The target was a LytTR family transcriptional regulator from Syntrophales.

Target sequence: MPKKSIKELSQELEPNQFWQIHRSTIVNVSKIENVSRSLTGRGILKLKNRPDSLTVSRQYLYLFKQM

Starting minibinder sequence: PPSFEISSPNYRERISVDEENARLEIELEDLDGEPIAIKGFPFRREDGRKRFVDEDSERAPSREAARALLRRYAPVLARFGFDVADLERRYRRQ

In silico complex, binder last:
């Protein structure tokens, strides 16, 4: 079976629950602790209950305007 | 598609290769099976080996992400046919 790109996969998941935040990354919004901005303008996304962070590319930061 | 799962007390990680789309995939789940995140890292084949695509500075794998891949998955990446020596040369801390 043909496989899907990350973008295509994000559209098949529940789009109000799963957001693409980087060309390589889809995140479950309910698992987000917070999103902050670095001095270079990229986003730093912290996950609940984990020390890891994810990068939010500048083109996807609009998703987090009110955060 | 071949896959490998790593379990920990707080989450599960599944790493696999999508050969058709030329992408390494990592799926993170919590212990209740609810997905946390999905990451995809494109690669290309060179001389029978897989190497990650490094397109531009904003979208290239960060040094932190590359070191995490090496730390957690080096033997698995080797089994999938990745050029781990090349990855170590590019992203070694020293």
């Amino acid at each position: 079976m043909p496989k899907k790109s990350i973008k295509e996969l994000s559209q098949e998941l529940e789009p109000n629950q799963f957001w693409q935040i980087h060309r390589s990354t889809i995140v479950n919004v309910s698992k987000i602790e917070n999103v902050s901005r670095s001095l270079t303008g990229r986003g730093i996304l912290k996950l609940k209950n984990r020390p890891d962070s994810l990068t939010v590319s500048r083109q996807y930061l609009y998703l987090f305007k009110q955060m | 598609p071949p896959s490998f799962e790593i379990s920990s007390p707080n989450y599960r990680e599944r790493i696999s290769v999508d050969e058709e789309n030329a992408r390494l995939e990592i799926e993170l789940e919590d212990l209740d099976g609810e997905p946390i995140a999905i990451k995809g890292f494109p690669f290309r084949r060179e001389d029978g080996r897989k190497r990650f695509v490094d397109e531009d500075s904003e979208r290239a794998p960060s040094r932190e992400a590359a070191r995490a891949l090496l730390r957690r998955y080096a033997p698995v990446l080797a089994r999938f046919g990745f050029d781990v020596a090349d990855l170590e040369r590019r992203y070694r801390r020293q």

Nothing was measured at the bench: all structures were computed, and each effect was judged from a computed score for the interface.

## Mutant 1: I38V and R59Y

We began with two binder mutations, I38V and R59Y. I38, on the fourth strand, lay against target L9 and shared a backbone hydrogen bond with target I26. R59, in a loop, rested against the like-charged target R23.

The predicted effect was neutral, so the starting design stayed. Valine kept the backbone bond but lost L9, while tyrosine hydrogen-bonded to target R23. A loss and a gain may have cancelled, or neither mattered much.

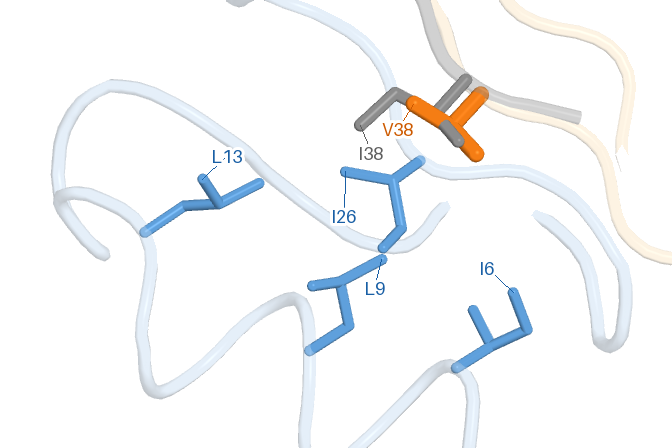
I38V beside target I6, L9, L13 and I26, with the old side chain gray, the new one orange and target residues blue. Dashes in these pictures mark polar contacts in a single prediction; the description keeps to bonds found in a majority of the models.

## Mutant 2: N21S and R23H

Next came N21S and R23H. The binder's loop residue N21 only grazed target K3, and its R23, on the third strand, hydrogen-bonded to the backbone of target K4.

By the score, this mutant was level with the start and did not replace it. Neither new residue held a lasting contact, which suggested that the old ones had contributed little.

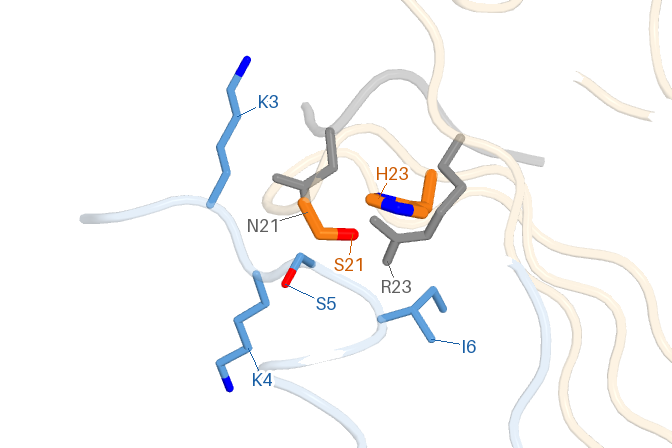
R23H and N21S near target K3, K4, S5 and I6.

## Mutant 3: E20W and P35Y

E20W and P35Y put aromatics into two binder loops. E20 had no regular partner, whereas P35 sat against target F18 and made a backbone hydrogen bond to target N28.

The pair was predicted to impair binding severely and was dropped. No reliable pose emerged, so there were no new contacts to read. Proline's rigid ring may have shaped the entry to the fourth strand, but the tryptophan could also have been responsible.

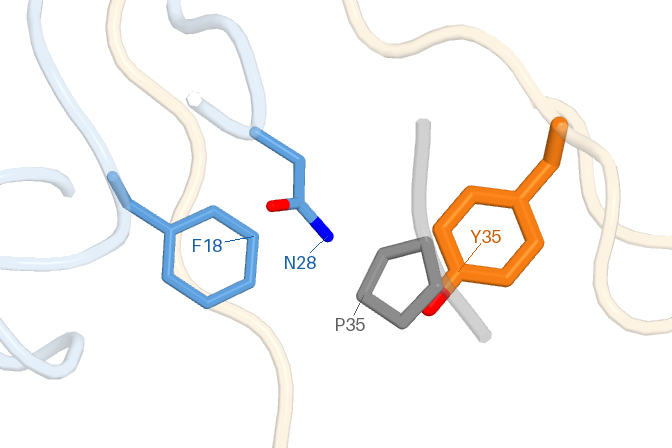
P35Y, laid onto the earlier design's pose, with target F18 and N28.

## Mutant 4: I38Y

We returned to binder I38, with its side chain on target L9 and its backbone paired with target I26, this time with I38Y alone.

The predicted effect was positive, making this the best design so far. Tyrosine kept the backbone bond and packed against target I6, L9 and I26. Elsewhere, binder L28, K39 and F41 picked up target R50, T25 and S24, respectively. The larger ring probably covered this hydrophobic patch more fully and helped seat the strand.

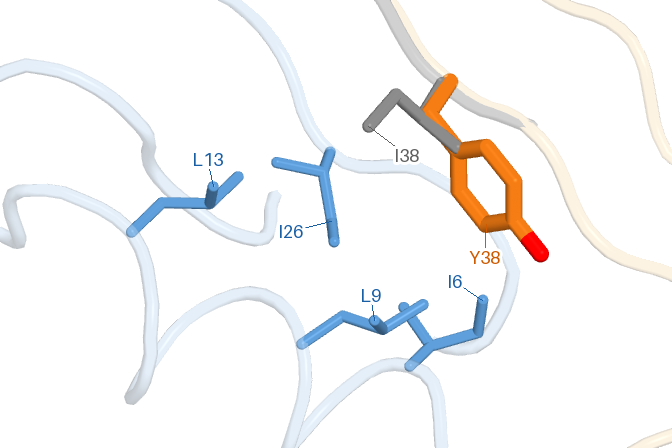
I38Y among target I6, L9, L13 and I26.

## Mutant 5: D30N

D30N removed the charge from a binder loop residue that formed a salt bridge with target K31.

The score called it a tie with the best design so far, and D30 stayed. Asparagine merely brushed the lysine. The bridge seemed dispensable, perhaps because binder E34 also paired with K31.

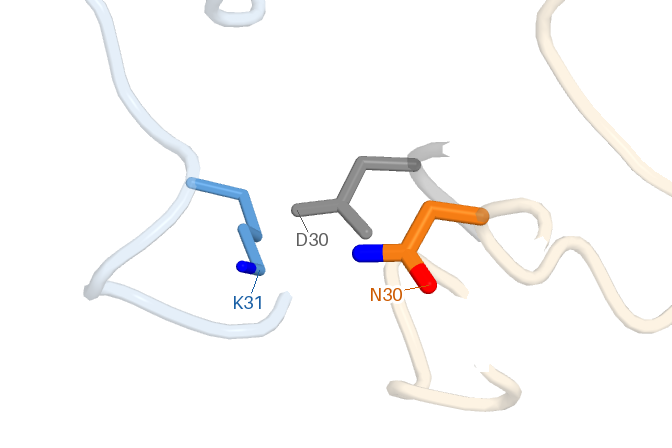
D30N next to target K31.

## Mutant 6: R59V

By now binder R59 was hardly in contact with target R23, and R59V replaced it with a small, uncharged residue.

This was predicted to leave binding about the same and was not kept. Valine's contact was just as faint, so any repulsion between the arginines had probably been minor.

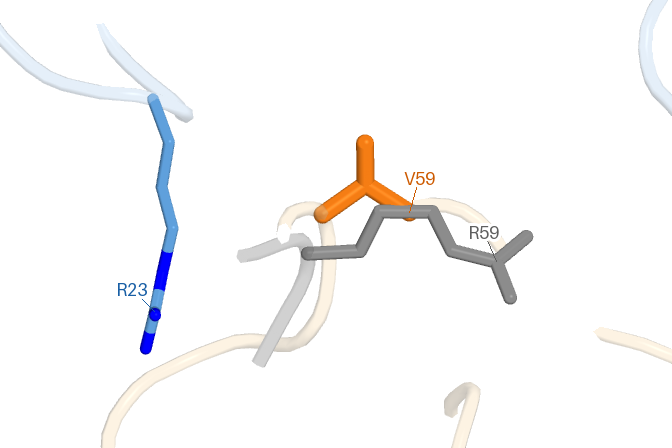
R59V near target R23.

## Mutant 7: E58L

One position earlier in that binder loop, E58 leaned on target R23. The mutation was E58L.

The predicted effect was negligible, and we stayed with glutamate. Leucine found no stable partner, and the pose shifted. Binder R59 now hydrogen-bonded to target H22 and T55, while binder Y38 lost target L9 and binder F41 lost target S24. These changes may have balanced out.

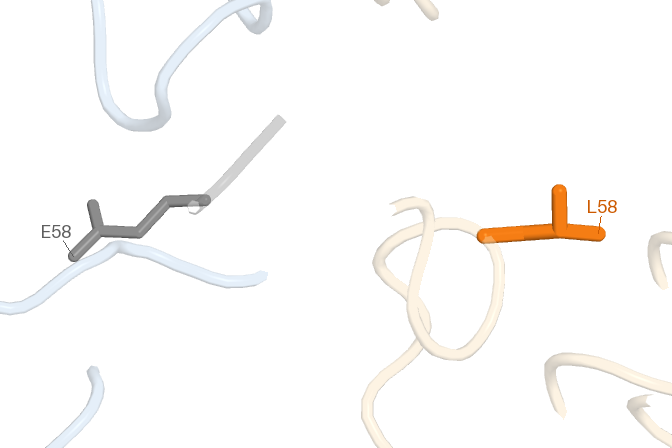
E58L, with the old binder laid onto the new pose and no target residue near enough to draw.

## Mutant 8: E13D and K39Q

E13D shortened an acid on the binder's second strand that had no consistent target contact. It came with K39Q, on the fourth strand, where lysine lay against target T25.

This mutant was superior by the score, and both mutations were carried forward. D13 formed a salt bridge with target R50, and Q39 added a hydrogen bond to its packing on T25. Binder Y11, I36 and A37 also gained target P51, R50 and V27, respectively. Either new polar pairing could have helped, and this mutant could not separate them.

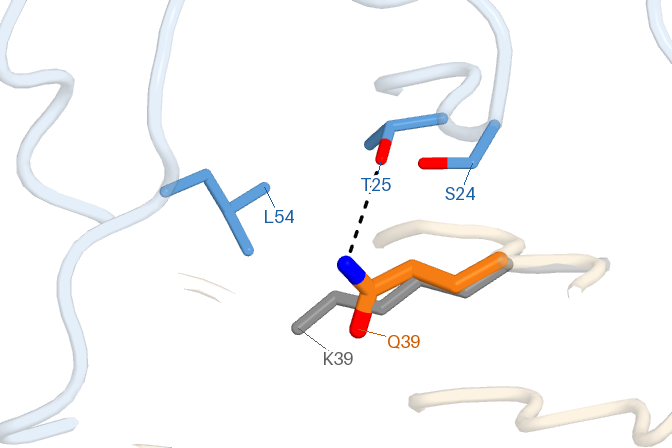
K39Q beside target S24, T25 and L54.

## Mutant 9: E58D

E58D kept the charge but shortened binder E58, which at this stage only skimmed target R23.

No real change in binding was predicted, so it was set aside. Aspartate packed against that arginine, and binder G40 and R59 gained backbone hydrogen bonds to target S24. With leucine also tolerated, position 58 appeared to matter little.

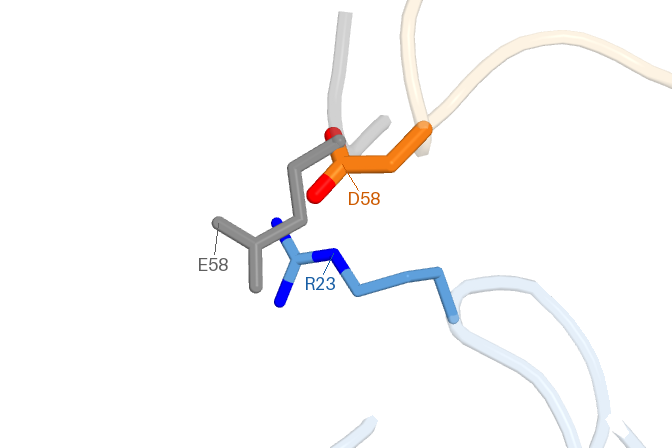
E58D alongside target R23.

## Mutant 10: Q39T

Binder Q39 both packed on and hydrogen-bonded to target T25. Q39T offered a shorter, branched polar side chain.

The predicted effect was strongly negative, and glutamine stayed. Threonine kept both interactions and even bonded to the backbone of target S24, while binder E27 gained a salt bridge to target K3. However, binder Y38 lost target I6, and binder F41 lost S24. Branching near the backbone may have disturbed these neighbours, though the contacts did not explain so large a drop.

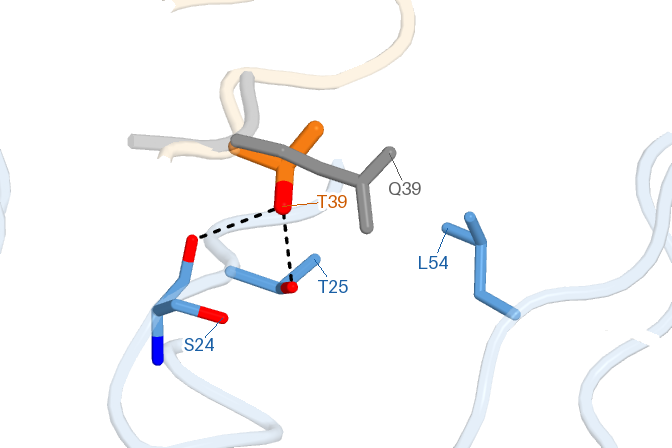
Q39T with target S24, T25 and L54.

## Mutant 11: E25F

On the binder's third strand, E25 made no persistent contact with the target. E25F exchanged its charge for an aromatic ring.

The mutation was predicted to improve binding and gave us a new best design so far. F25 packed against target P2 and L9. Binder Y38 traded target I6 for L13 and F18, binder R23 gained target S5, and binder A37 lost target V27. Phenylalanine likely suited this nonpolar surface better than an acid, forming a hydrophobic cluster with Y38 around L9.

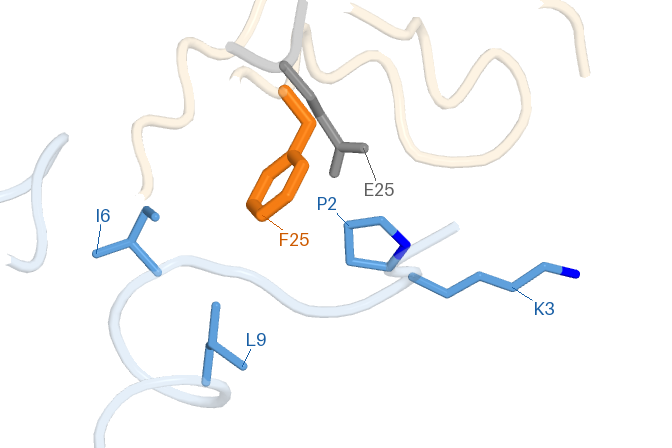
E25F near target P2, K3, I6 and L9.

## Mutant 12: F41D

F41D swapped an aromatic for an acid on the binder's fourth strand, where F41 rested on target S24.

By the score it was far inferior, and it was discarded. Aspartate held no contact, binder Q39 lost its grip on target T25, and binder R23 lost target S5. The ring probably supported the strand's position as well as touching the serine.

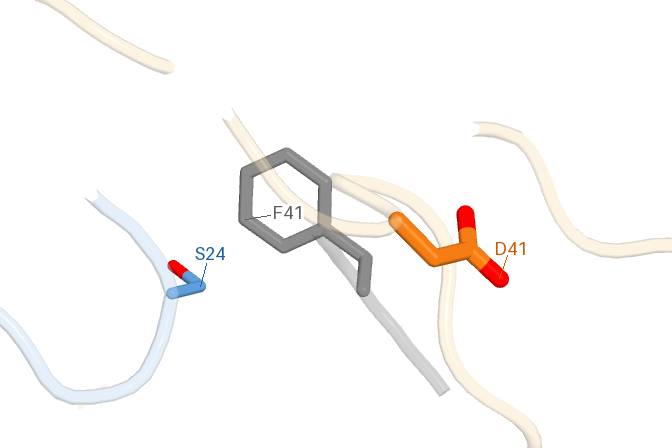
F41D next to target S24.

## Mutant 13: Q39Y

Q39Y placed a bulky ring where binder Q39 had been packing on and hydrogen-bonding to target T25.

Here the predicted effect was negative, so Q39 remained. Tyrosine packed against target T25 and L54 but lost the hydrogen bond, and binder R59 came close to the like-charged target R23. Since threonine had kept that bond and still fared badly, glutamine's slender shape probably mattered along with its polarity.

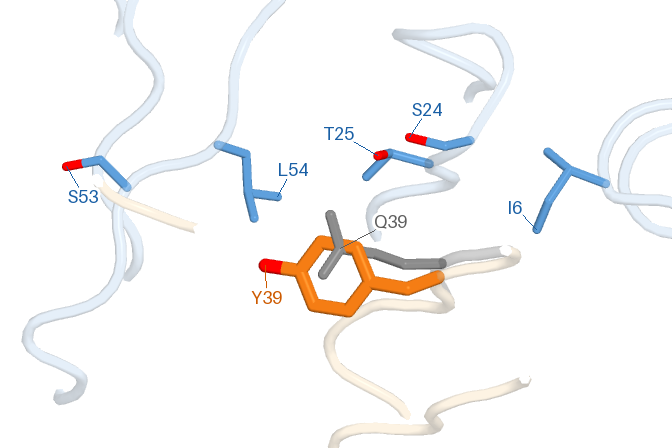
Q39Y among target I6, S24, T25, S53 and L54.

## Mutant 14: P1Q and E27A

P1Q changed the binder's first residue, which just grazed target M1. E27A trimmed a third-strand acid with no lasting target partner.

Together they were predicted to improve binding, and both were kept. Q1 packed on target M1, while A27 still made no steady contact. Binder D18 gained target M1 and K3, and binder F25 also reached M1. A closer fit to the target's N-terminus may have explained the gain, but neither mutation could be credited alone.

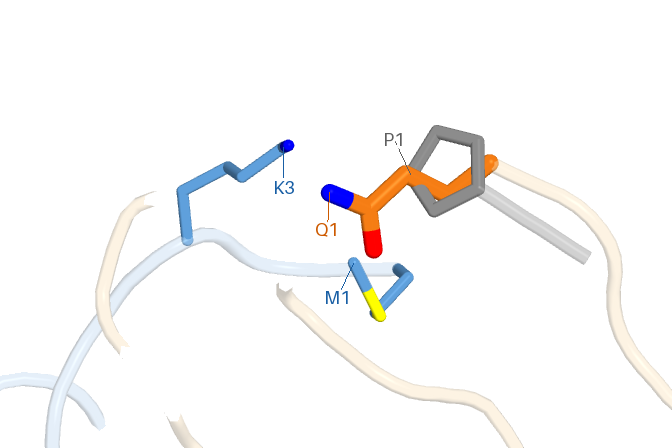
P1Q beside target M1 and K3.

## Mutant 15: R23K and A37F

R23K altered the binder arginine lying against target K4 and S5. A37F enlarged a fourth-strand alanine that lightly touched target I26, V27 and L54.

This mutant proved inferior by the score and was left behind. Lysine barely reached S5, while F37 packed on target L47 and L54. Binder Y11 exchanged packing on target P51 for hydrogen bonds to the backbone of target N49 and R50. Binder I36 lost R50, and binder D18 lost target K3. The ring may have crowded its neighbours, though the lysine could have shared the blame.

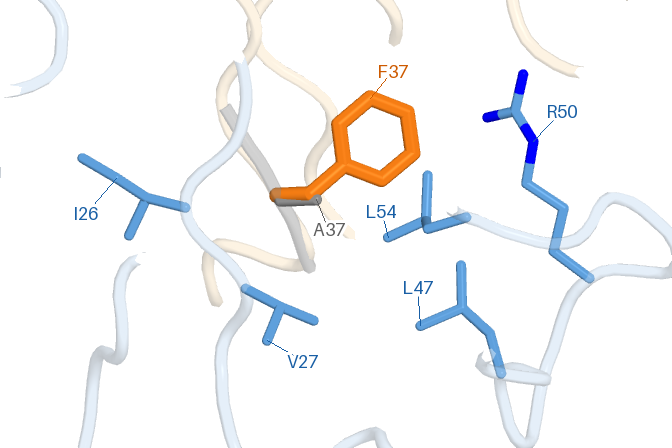
A37F facing target I26, V27, L47, R50 and L54.

## Mutant 16: G40R

Binder G40, on the fourth strand, shared a backbone hydrogen bond with target S24. G40R gave it a long, positive side chain.

The mutation was predicted to impair binding, so glycine stayed. Arginine kept the bond, packed along target K3 through I6, and hydrogen-bonded to the backbone of target P2 and K4. Yet binder S16 and D18 lost target M1, and binder R23 lost target S5. The newcomer seemed to displace existing contacts while bringing positive charge near two lysines.

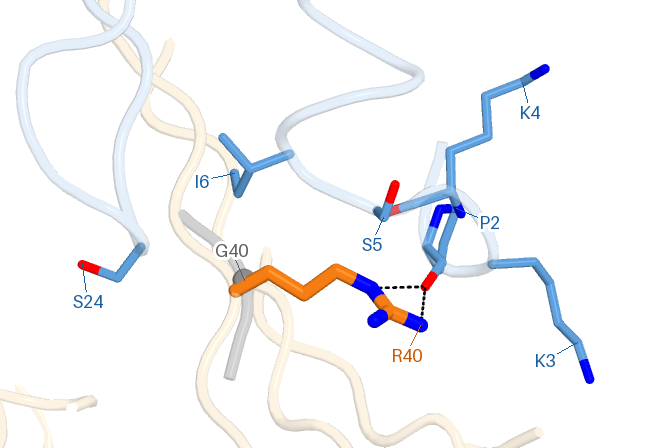
G40R with target P2, K3, K4, S5, I6 and S24.

## Mutant 17: Q1N

Q1N shortened the binder's first side chain, which had been lying against target M1.

The predicted effect was essentially nil, and Q1 was retained. Asparagine left M1 and only brushed target K3, suggesting that glutamine's own contact was not essential.

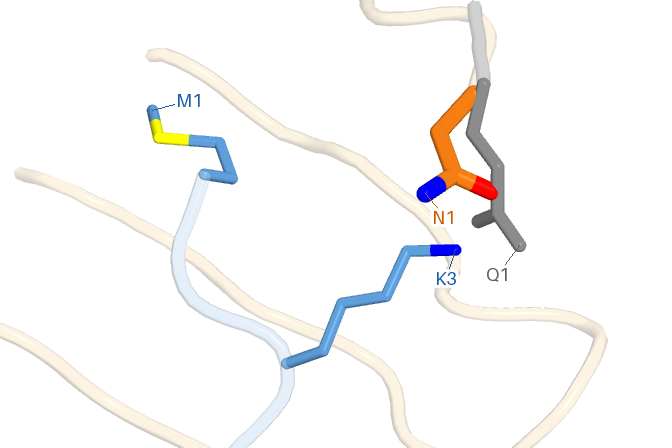
Q1N near target M1 and K3.

## Mutant 18: R72D

On the binder's first helix, R72 packed against target D52 and formed a salt bridge with it. R72D reversed the charge.

The score ranked it as inferior, and arginine was kept. Two aspartates now sat close together, and binder D18 lost target M1. Turning an attraction into a repulsion was the likely cost.

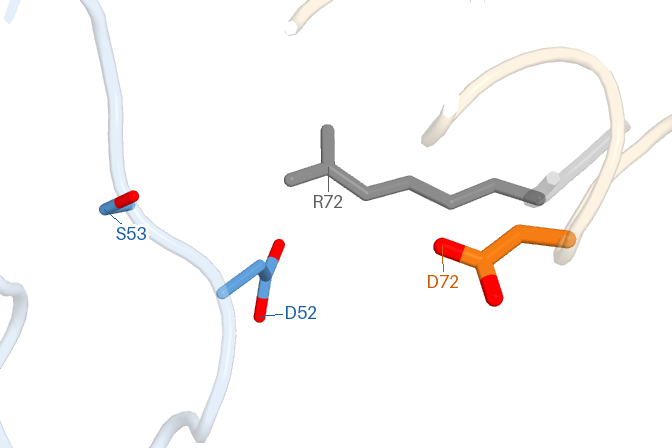
R72D next to target D52 and S53.

## Mutant 19: L28E and Y38L

L28E changed a leucine on the binder's third strand that rested on target R50. Y38L replaced the tyrosine spanning target L9, L13, F18 and I26.

The pair was predicted to impair binding greatly and was not adopted. E28 kept its packing and added a salt bridge to R50. L38 retained the backbone bond to I26 but packed only on target I6, and binder F25 lost target M1 and L9. Disruption of the aromatic cluster was a plausible cause, although L28E was never tested separately.

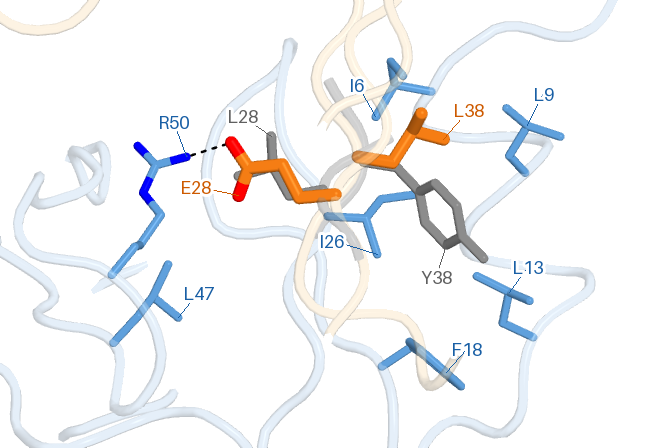
Y38L and L28E with target I6, L9, L13, F18, I26, L47 and R50.

## The design and its interface

The best design overall was mutant 14, carrying P1Q, E13D, E25F, E27A, I38Y and K39Q. It was far superior to the start by the score, with a confidently predicted interface.

Final sequence: QPSFEISSPNYRDRISVDEENARLFIALEDLDGEPIAYQGFPFRREDGRKRFVDEDSERAPSREAARALLRRYAPVLARFGFDVADLERRYRRQ

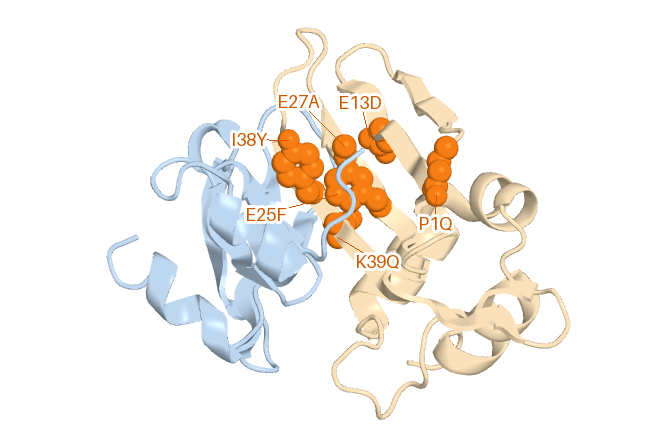
The final complex, with the target pale blue, the binder pale orange and side chains that differ from the start as orange spheres.

So what did this target want? The predictions favored a binder strand paired along its edge, with the backbones of binder I36, Y38 and G40 bonded to target N28, I26 and S24. They favored aromatics at binder positions 25 and 38, covering the hydrophobic surface around target L9, and phenylalanine at 41. Position 39 did best with a slender polar glutamine against target T25, and position 40 with glycine. Around this core, they favored a positive residue at binder 72 facing target D52 and, less certainly, aspartate at 13 facing target R50. Binder positions 1, 30, 58 and 59 tolerated the substitutions tried.

The predictions argued against threonine or tyrosine at binder 39, arginine at 40, and acids at 41 or 72. Paired mutations also urged caution about replacing binder P35, enlarging A37 or shrinking Y38. Above all, they favored new contacts that left the strand pairing and its aromatic cluster well seated.